Researcher: The target is the Hpt domain protein from Marinomonas spartinae.

Target sequence: MSEIDQNALSSLITMLDKNMVNEVRLVFEQDCQEKMALLEFAWEQQDLATVAEICHALKSSSGNLALLSLSKDFEMLEKAARKAQTEHFPLPNNLNAIKAHVSRALNDLNVYFEQTH

Starting minibinder: QEAARKFLISIIKELRREIDILKTAIKKAKGGKDVRELRRKLRRVRRIYRLAILVFLEFFGDDDDD

Folding the sequences together gives this model.
């Protein structure tokens, strides 16, 4: 529950319904796992433009699924990648923190939707 | 922009309705070729539904308020 913004989640459930939001969550989980693999590869290659684009997409999708803390982390990472690109320095390879945050957020979503339908 | 978001939400809801109709039709079918054709259509509609959700997640919403 700590990774989920309750007000944002309530707004999303109002627009769709809880069952449809659960289906949106399942789509997000698969997409997030795919994009995290691409992010790791782009980071290893120091493809900073691709890093920034992937972070921008994950900022948007996590925010739309009420994961506002995770969304903020991707925003900060996007800004760091664009700054490194503009100023011509490499990003350190330190993906562990964002991977741990993704894991906590995905777990909190799973717990939320497994409790009740 | 707002109109496009509302239109996409309406498409997602309609695709969900179509999925429910196909599931009901599969329950009522006697089997054989009719069930296989319904299940193939259900798979295609579910793929479109998933893509519509991805567009909603990545390109529309309130995340640009920052």
């Amino acid at each position: 529950m700590s990774e989920i913004d309750q007000n944002a989640l309530s707004s999303l459930i109002t627009m769709l319904d809880k069952n449809m939001v659960n289906e949106v969550r399942l789509v997000f989980e698969q997409d997030c796992q795919e994009k995290m693999a691409l992010l790791e590869f782009a980071w290893e290659q120091q493809d900073l433009a691709t890093v920034a684009e992937i972070c921008h997409a994950l900022k948007s999708s996590s925010g739309n699924l009420a994961l506002l803390s995770l969304s903020k982390d991707f925003e900060m990472l996007e800004k760091a990648a664009r700054k490194a690109q503009t100023e011509h320095f490499p990003l350190p390879n330190n993906l562990n923190a964002i991977k741990a945050h993704v894991s906590r957020a995905l777990n909190d979503l799973n717990v939320y939707f497994e409790q009740t339908h | 922009q707002e109109a496009a978001r509302k239109f996409l939400i309406s498409i997602i809801k309609e695709l969900r309705r179509e999925i429910d109709i196909l599931k009901t039709a599969i329950k009522k079918a006697k089997g054989g070729k009719d069930v296989r054709e319904l299940r193939r259509k259900l798979r295609r509609v579910r793929r479109i539904y998933r893509l519509a959700i991805l567009v909603f997640l990545e390109f529309f919403g309130d995340d640009d308020d920052d």

Modeller: All structures and outcomes here are computed rather than measured, with binding changes reflecting how a structure prediction model scores each variant's interface.

Researcher: What does I9W+R50H+I53A+D63Y do to the binder?

Modeller: Predicted binding is reduced. In the starting design, Ile9 on helix 1 touches target Met15, while Arg50 and Ile53 on helix 2 cover target Val27, with Arg50 also hydrogen bonding to Gln30. Loop residue Asp63 has no steady partner. The variant cannot be placed reliably, and no single substitution can be blamed.

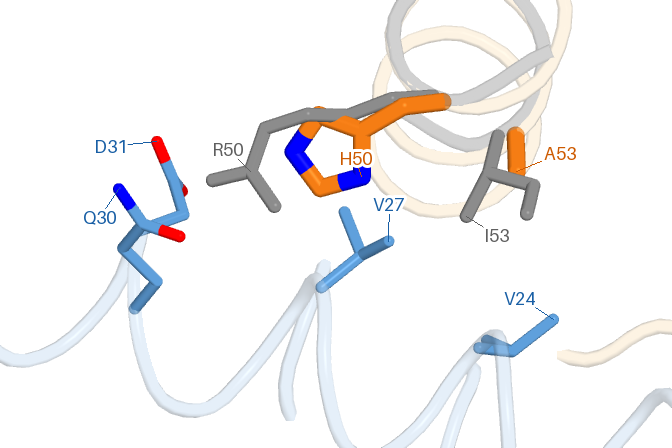
R50H and I53A on the earlier pose near target Val24, Val27, Gln30 and Asp31, with old side chains gray, new ones orange and target residues blue. Each close-up shows one of several predicted models, with close polar atoms joined by dashes; the discussion ignores those that don't recur across predictions.

Researcher: And F56H alone?

Modeller: It is inferior by the score. Binder Phe56, on helix 2, rests against target Leu12. Histidine leaves the pose uncertain, perhaps because its smaller, polar ring suits that hydrophobic neighbor poorly.

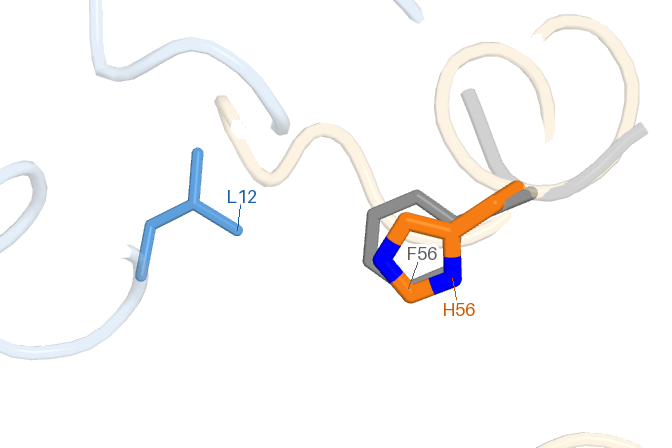
F56H on the earlier pose beside target Leu12.

Researcher: What about L57H?

Modeller: Predicted binding is reduced, with no dependable pose. Binder Leu57 nestles against target Val24, Phe28 and Ser61, and its backbone hydrogen bonds to Asn64. Burying histidine's polar nitrogens there is probably costly.

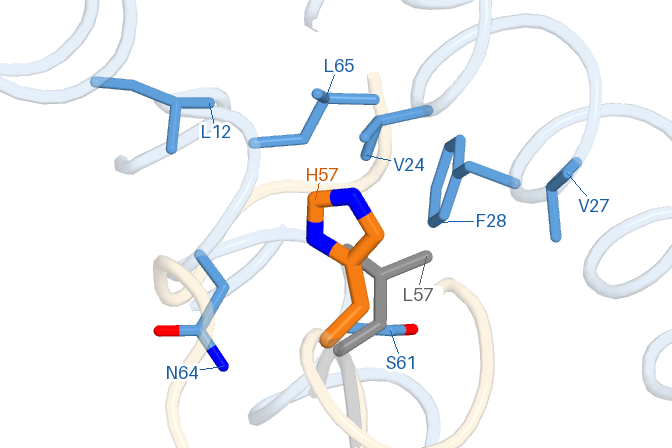
L57H on the earlier pose among target Val24, Phe28, Ser61 and Asn64.

Researcher: How does L54F+L57Y+E58D+F60K fare?

Modeller: It scores below the starting design and finds no clear placement. Binder Leu54 ordinarily lies against target Val27 and Asp31, Glu58 pairs with target Lys35, and Phe60 grazes target Asn64. Larger rings at 54 and 57 may crowd the interface, though the effects are inseparable.

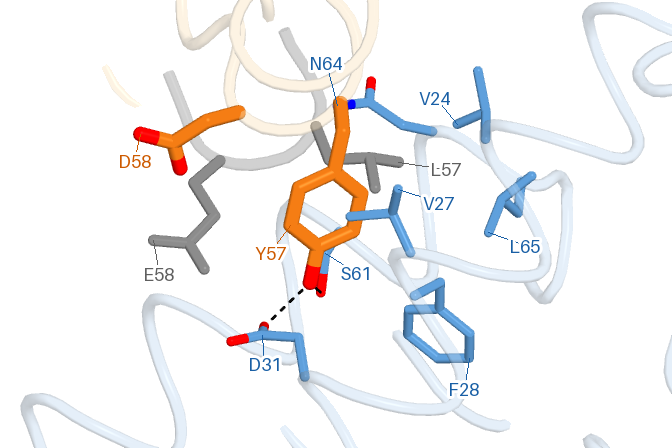
L57Y and E58D near target Val24, Phe28, Asp31 and Ser61.

Researcher: What happens with F60T?

Modeller: Predicted binding is greatly improved, making this the current lead. In the loop after helix 2, threonine sits against target Ser60, where phenylalanine only brushed Asn64. The backbones of binder Phe56 and Phe59 also gain hydrogen bonds to target Asn64. A smaller, polar side chain plausibly lets the loop settle onto this polar surface.

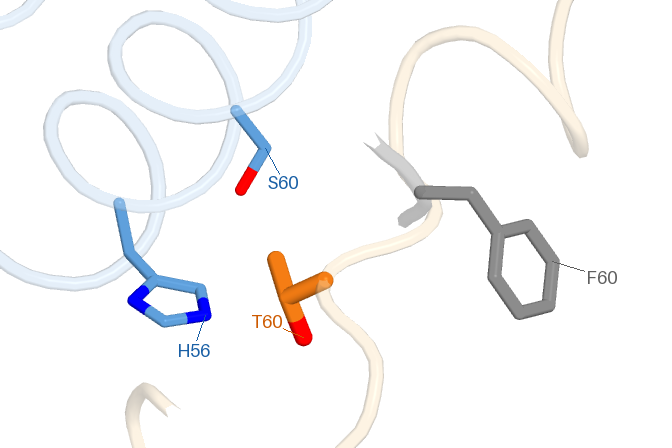
F60T near target His56 and Ser60, with the old binder overlaid on the new pose.

Researcher: Building on that, R5M+F56D+L57A+F59H?

Modeller: Predicted binding is sharply reduced, and the pose becomes unreliable. Binder Arg5 had only glancing contacts and Phe59 bonded through its backbone, but Phe56 and Leu57 supplied hydrophobic bulk. Trading that for a charge and a methyl group is a likely cause.

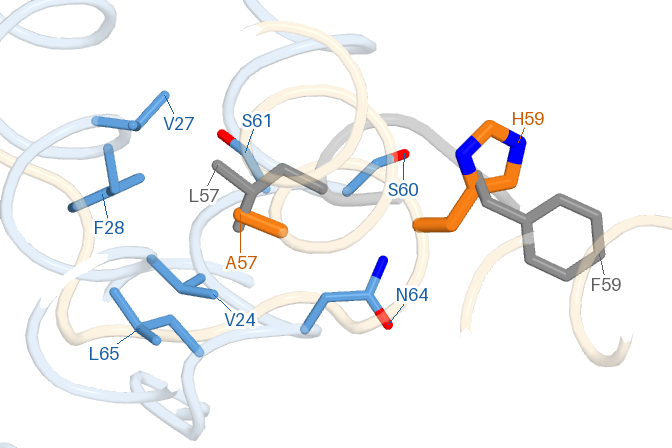
L57A and F59H on the earlier pose near target Val24, Phe28, Ser61 and Asn64.

Researcher: What of R5Y+R16K+E37G+D64E?

Modeller: This is inferior to the current lead by the score. On helix 1, Tyr5 now leans on target Met15, and Lys16 keeps arginine's contact with target Met20 and salt bridge to Glu23. Binder positions 37 and 64 stay off the interface. The contacts don't explain the decline, although glycine can destabilize a helix.

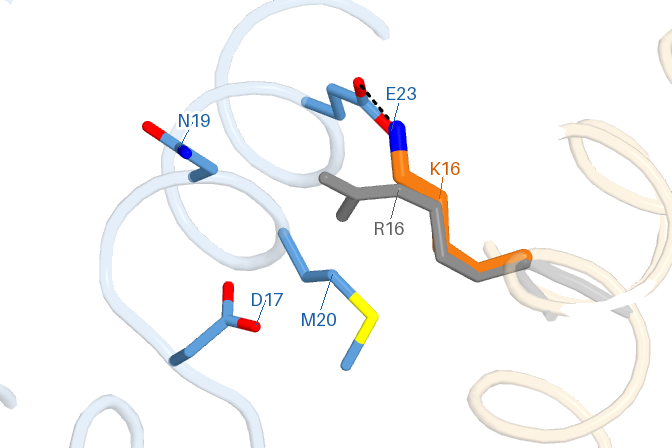
R16K beside target Met20 and Glu23.

Researcher: And K13R by itself?

Modeller: Predicted binding is reduced. Binder Lys13 lies along target Leu16 and Met20 and hydrogen bonds to the Met15 backbone. Arginine keeps all that and also reaches the Leu16 backbone, so the contacts offer no reason for the loss.

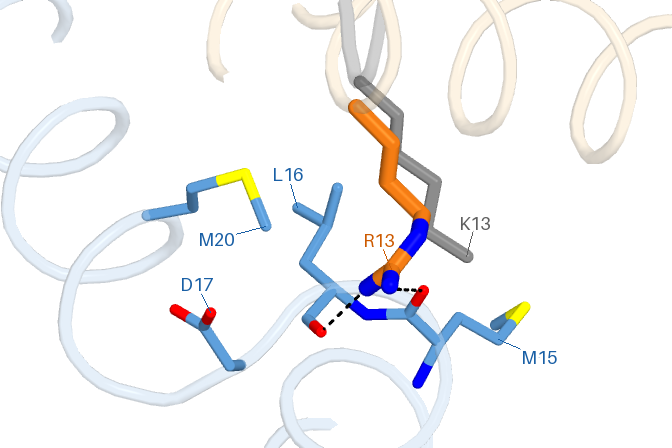
K13R near target Met15, Leu16 and Met20.

Researcher: What does R16H+R50L+I53V+L57S give?

Modeller: It is far inferior by the score, with no trustworthy pose. The binder gives up the arginines that reach target Glu23 and Gln30, and shrinks both residues covering target Val24. Polar and hydrophobic losses may both contribute.

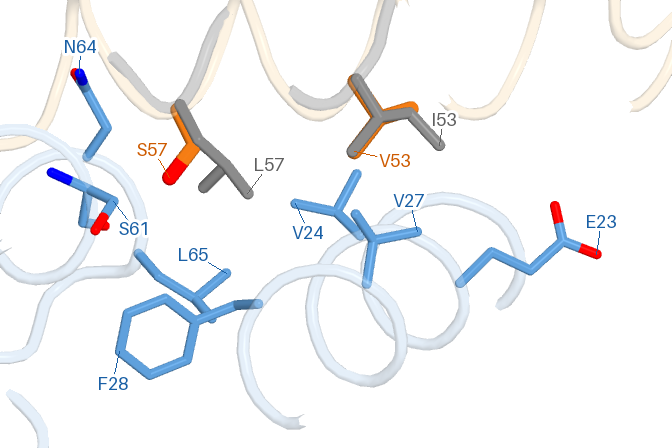
L57S and I53V on the earlier pose near target Val24, Val27 and Phe28.

Researcher: How about R16K+R50T+L57Y+E58Y?

Modeller: Again, predicted binding is much reduced and the placement is uncertain. Lysine at binder position 16 can preserve the salt bridge, as seen earlier. More suspect are the shorter Thr50, the bulky Tyr57, and Tyr58, which cannot form glutamate's charge pair with target Lys35.

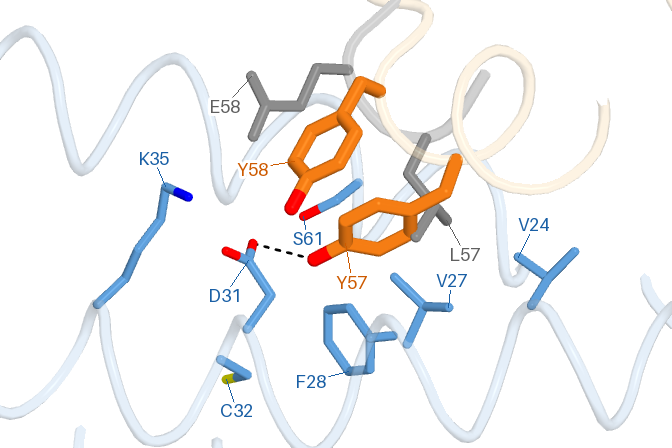
L57Y and E58Y near target Phe28, Asp31 and Lys35.

Researcher: Does F59Y matter?

Modeller: Predicted binding is essentially unchanged, so the current lead stays. This binder loop residue bonds to target Asn64 through its backbone with either ring, which probably leaves the added hydroxyl little to do.

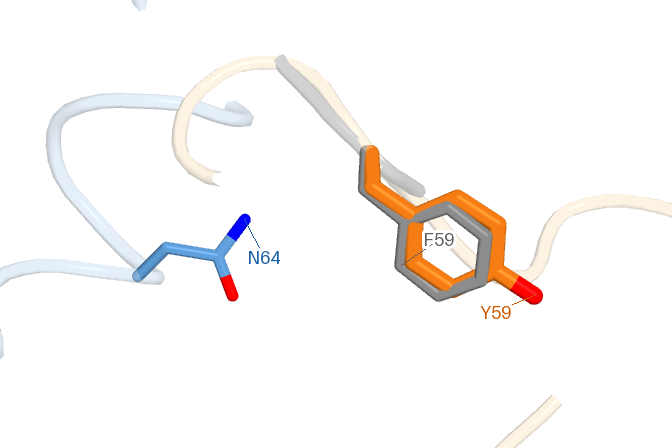
F59Y beside target Asn64.

Researcher: What about R16K+I53F+L54E+L57M?

Modeller: The variant scores far lower and has no convincing pose. Binder Ile53, Leu54 and Leu57 form the hydrophobic face over target Val24, Val27 and Phe28. These substitutions reshape it and would put a negative charge beside target Asp31, either of which could hurt.

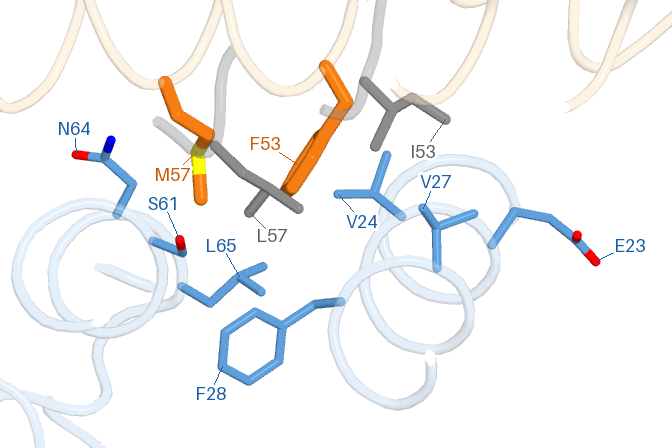
L57M and I53F near target Val24, Val27 and Phe28.

Researcher: And R50F alone?

Modeller: Predicted binding is reduced. Phenylalanine still covers target Val27 but loses arginine's hydrogen bond to Gln30. That suggests binder position 50 benefits from a polar tip as well as a long nonpolar stem.

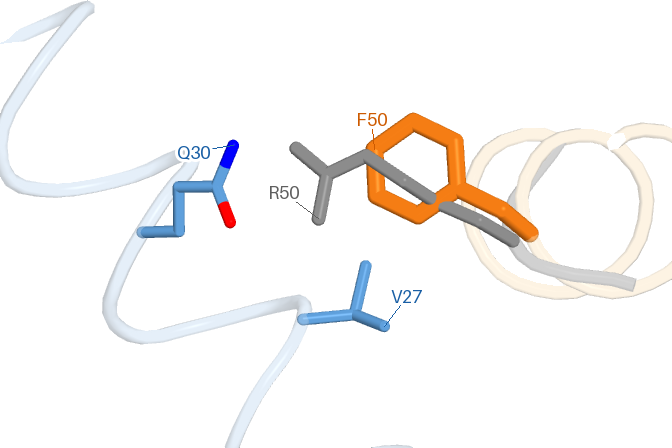
R50F beside target Val27 and Gln30.

Researcher: What comes of K13R+L22I+F59Y+T60D?

Modeller: It is superior by the score, and all four substitutions carry into the current lead. Binder Asp60 hydrogen bonds to target His56, replacing threonine's contact with Ser60. Arg13 and Tyr59 keep their predecessors' contacts, and Ile22 stays off the interface. Since K13R alone scored lower and F59Y was neutral, Asp60 is a plausible contributor, but it isn't isolated.

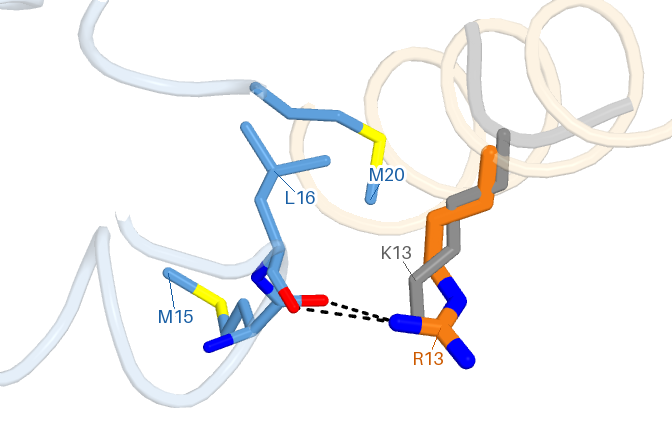
K13R beside target Met15, Leu16 and Met20.

Researcher: From there, R16F+Y49Q+R50G+E58D?

Modeller: Predicted binding is reduced. Binder Phe16 touches target Met20 and Glu23 but forms no salt bridge. Gln49 loses tyrosine's hydrogen bond to Glu23, Gly50 abandons target Val27 and Gln30, and Asp58 merely skims target Ala57 and Ser60. Binder Arg13 and Phe56 also slip off target Leu16 and Leu12, respectively. The missing polar links likely matter.

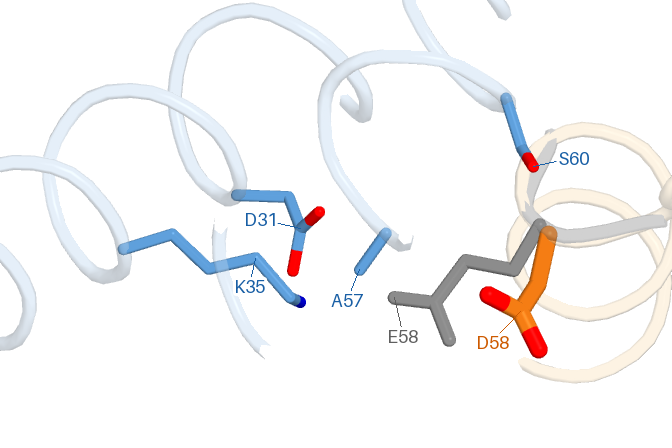
E58D near target Asp31, Lys35, Ala57 and Ser60.

Researcher: How does R5Y+I12L+R16K+E58A do?

Modeller: Predicted binding is improved, and this becomes the current lead. Binder Tyr5 trades a hydrogen bond to target Asn64 for contact with Met15. Binder Leu12 still meets target Leu16, and Lys16 still pairs with Glu23. Ala58 gives up the salt bridge to target Lys35 but removes a negative charge near Asp31. That relief may help, though it isn't isolated. R5Y and R16K also appeared in a lower-scoring round, so context matters.

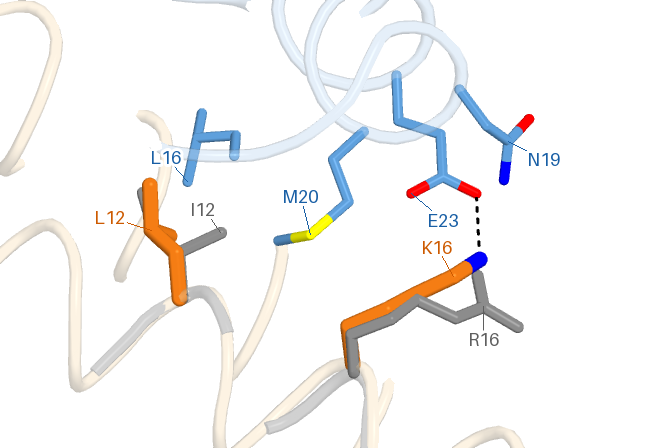
R16K and I12L near target Leu16, Met20 and Glu23.

Researcher: What does I53P do?

Modeller: It is far inferior by the score, without a credible pose. Binder Ile53 covers target Val24 and Val27. Proline offers less reach and lacks the backbone NH that a helix needs, so it probably distorts this face.

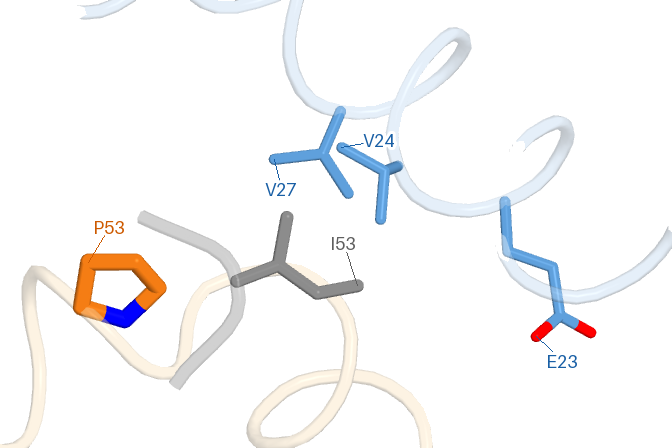
I53P on the earlier pose near target Glu23, Val24 and Val27.

Researcher: And K6N+R17A+K30G+R36L?

Modeller: Predicted binding is about the same, so these are not kept. None of these binder positions steadily touches the target before or after, which may explain the tolerance. Binder Tyr49 gains contact with target Met20 to no evident benefit.

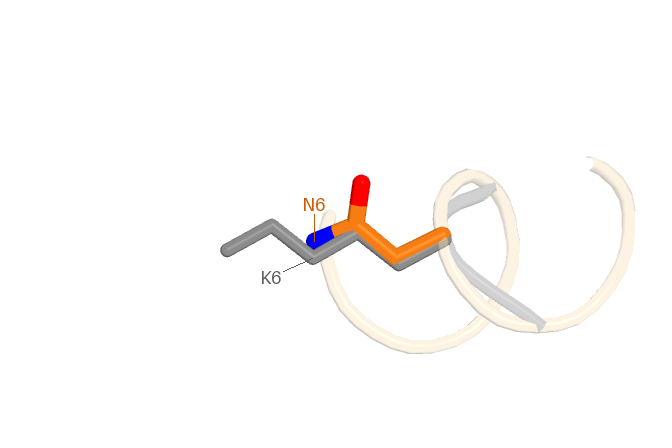
K6N, with no target residue near enough to draw.

Researcher: What about L12V+I53L+L57I+D60N?

Modeller: Predicted binding is greatly reduced, and the pose is no longer dependable. The substitutions look conservative, but they shorten the binder's reach toward target Leu16, alter branching over target Val24, and neutralize Asp60, which only lightly touches target His56 and Ser60 in the current lead. Shape may matter as much as hydrophobicity.

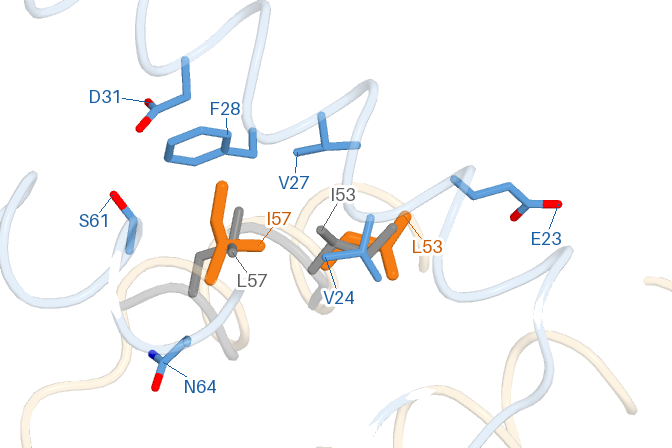
L57I and I53L near target Val24, Val27, Phe28 and Ser61.

Researcher: Which design is best overall?

Modeller: The one carrying R5Y+I12L+K13R+R16K+L22I+E58A+F59Y+F60D. Its predicted binding is far improved over the start, with a confidently modelled interface.

Its sequence is: QEAAYKFLISILRELKREIDIIKTAIKKAKGGKDVRELRRKLRRVRRIYRLAILVFLAYDGDDDDD

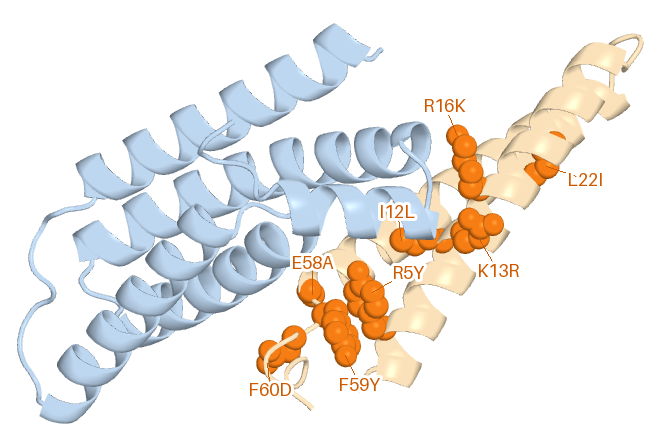
The final complex, with the target pale blue, the binder pale orange and side chains differing from the start as orange spheres.

Researcher: What does this target want from a binder?

Modeller: The predictions favor a closely fitted hydrophobic face on helix 2. Binder Ile53, Leu54, Phe56 and Leu57 cover target Leu12, Val24, Val27 and Phe28, and every variant altering them scored lower, though often alongside other substitutions. On helix 1, binder Tyr5, Ile9 and Leu12 add nonpolar contact with target Met15 and Leu16.

Around that face, they favor long basic side chains at binder positions 13, 16 and 50, reaching the target's Met15 backbone, Glu23 and Gln30, with Tyr49 also bonding to Glu23. Position 60 does best small and polar, with the nearby binder backbone meeting target Asn64 and binder Asp62 pairing with target Lys59. Either phenylalanine or tyrosine serves at 59, and 58 need not be acidic.

They argue against polar residues or proline in the hydrophobic face, reshaping binder Ile53 and Leu57, bulk at position 60, and sacrificing the polar links to target Glu23 and Gln30.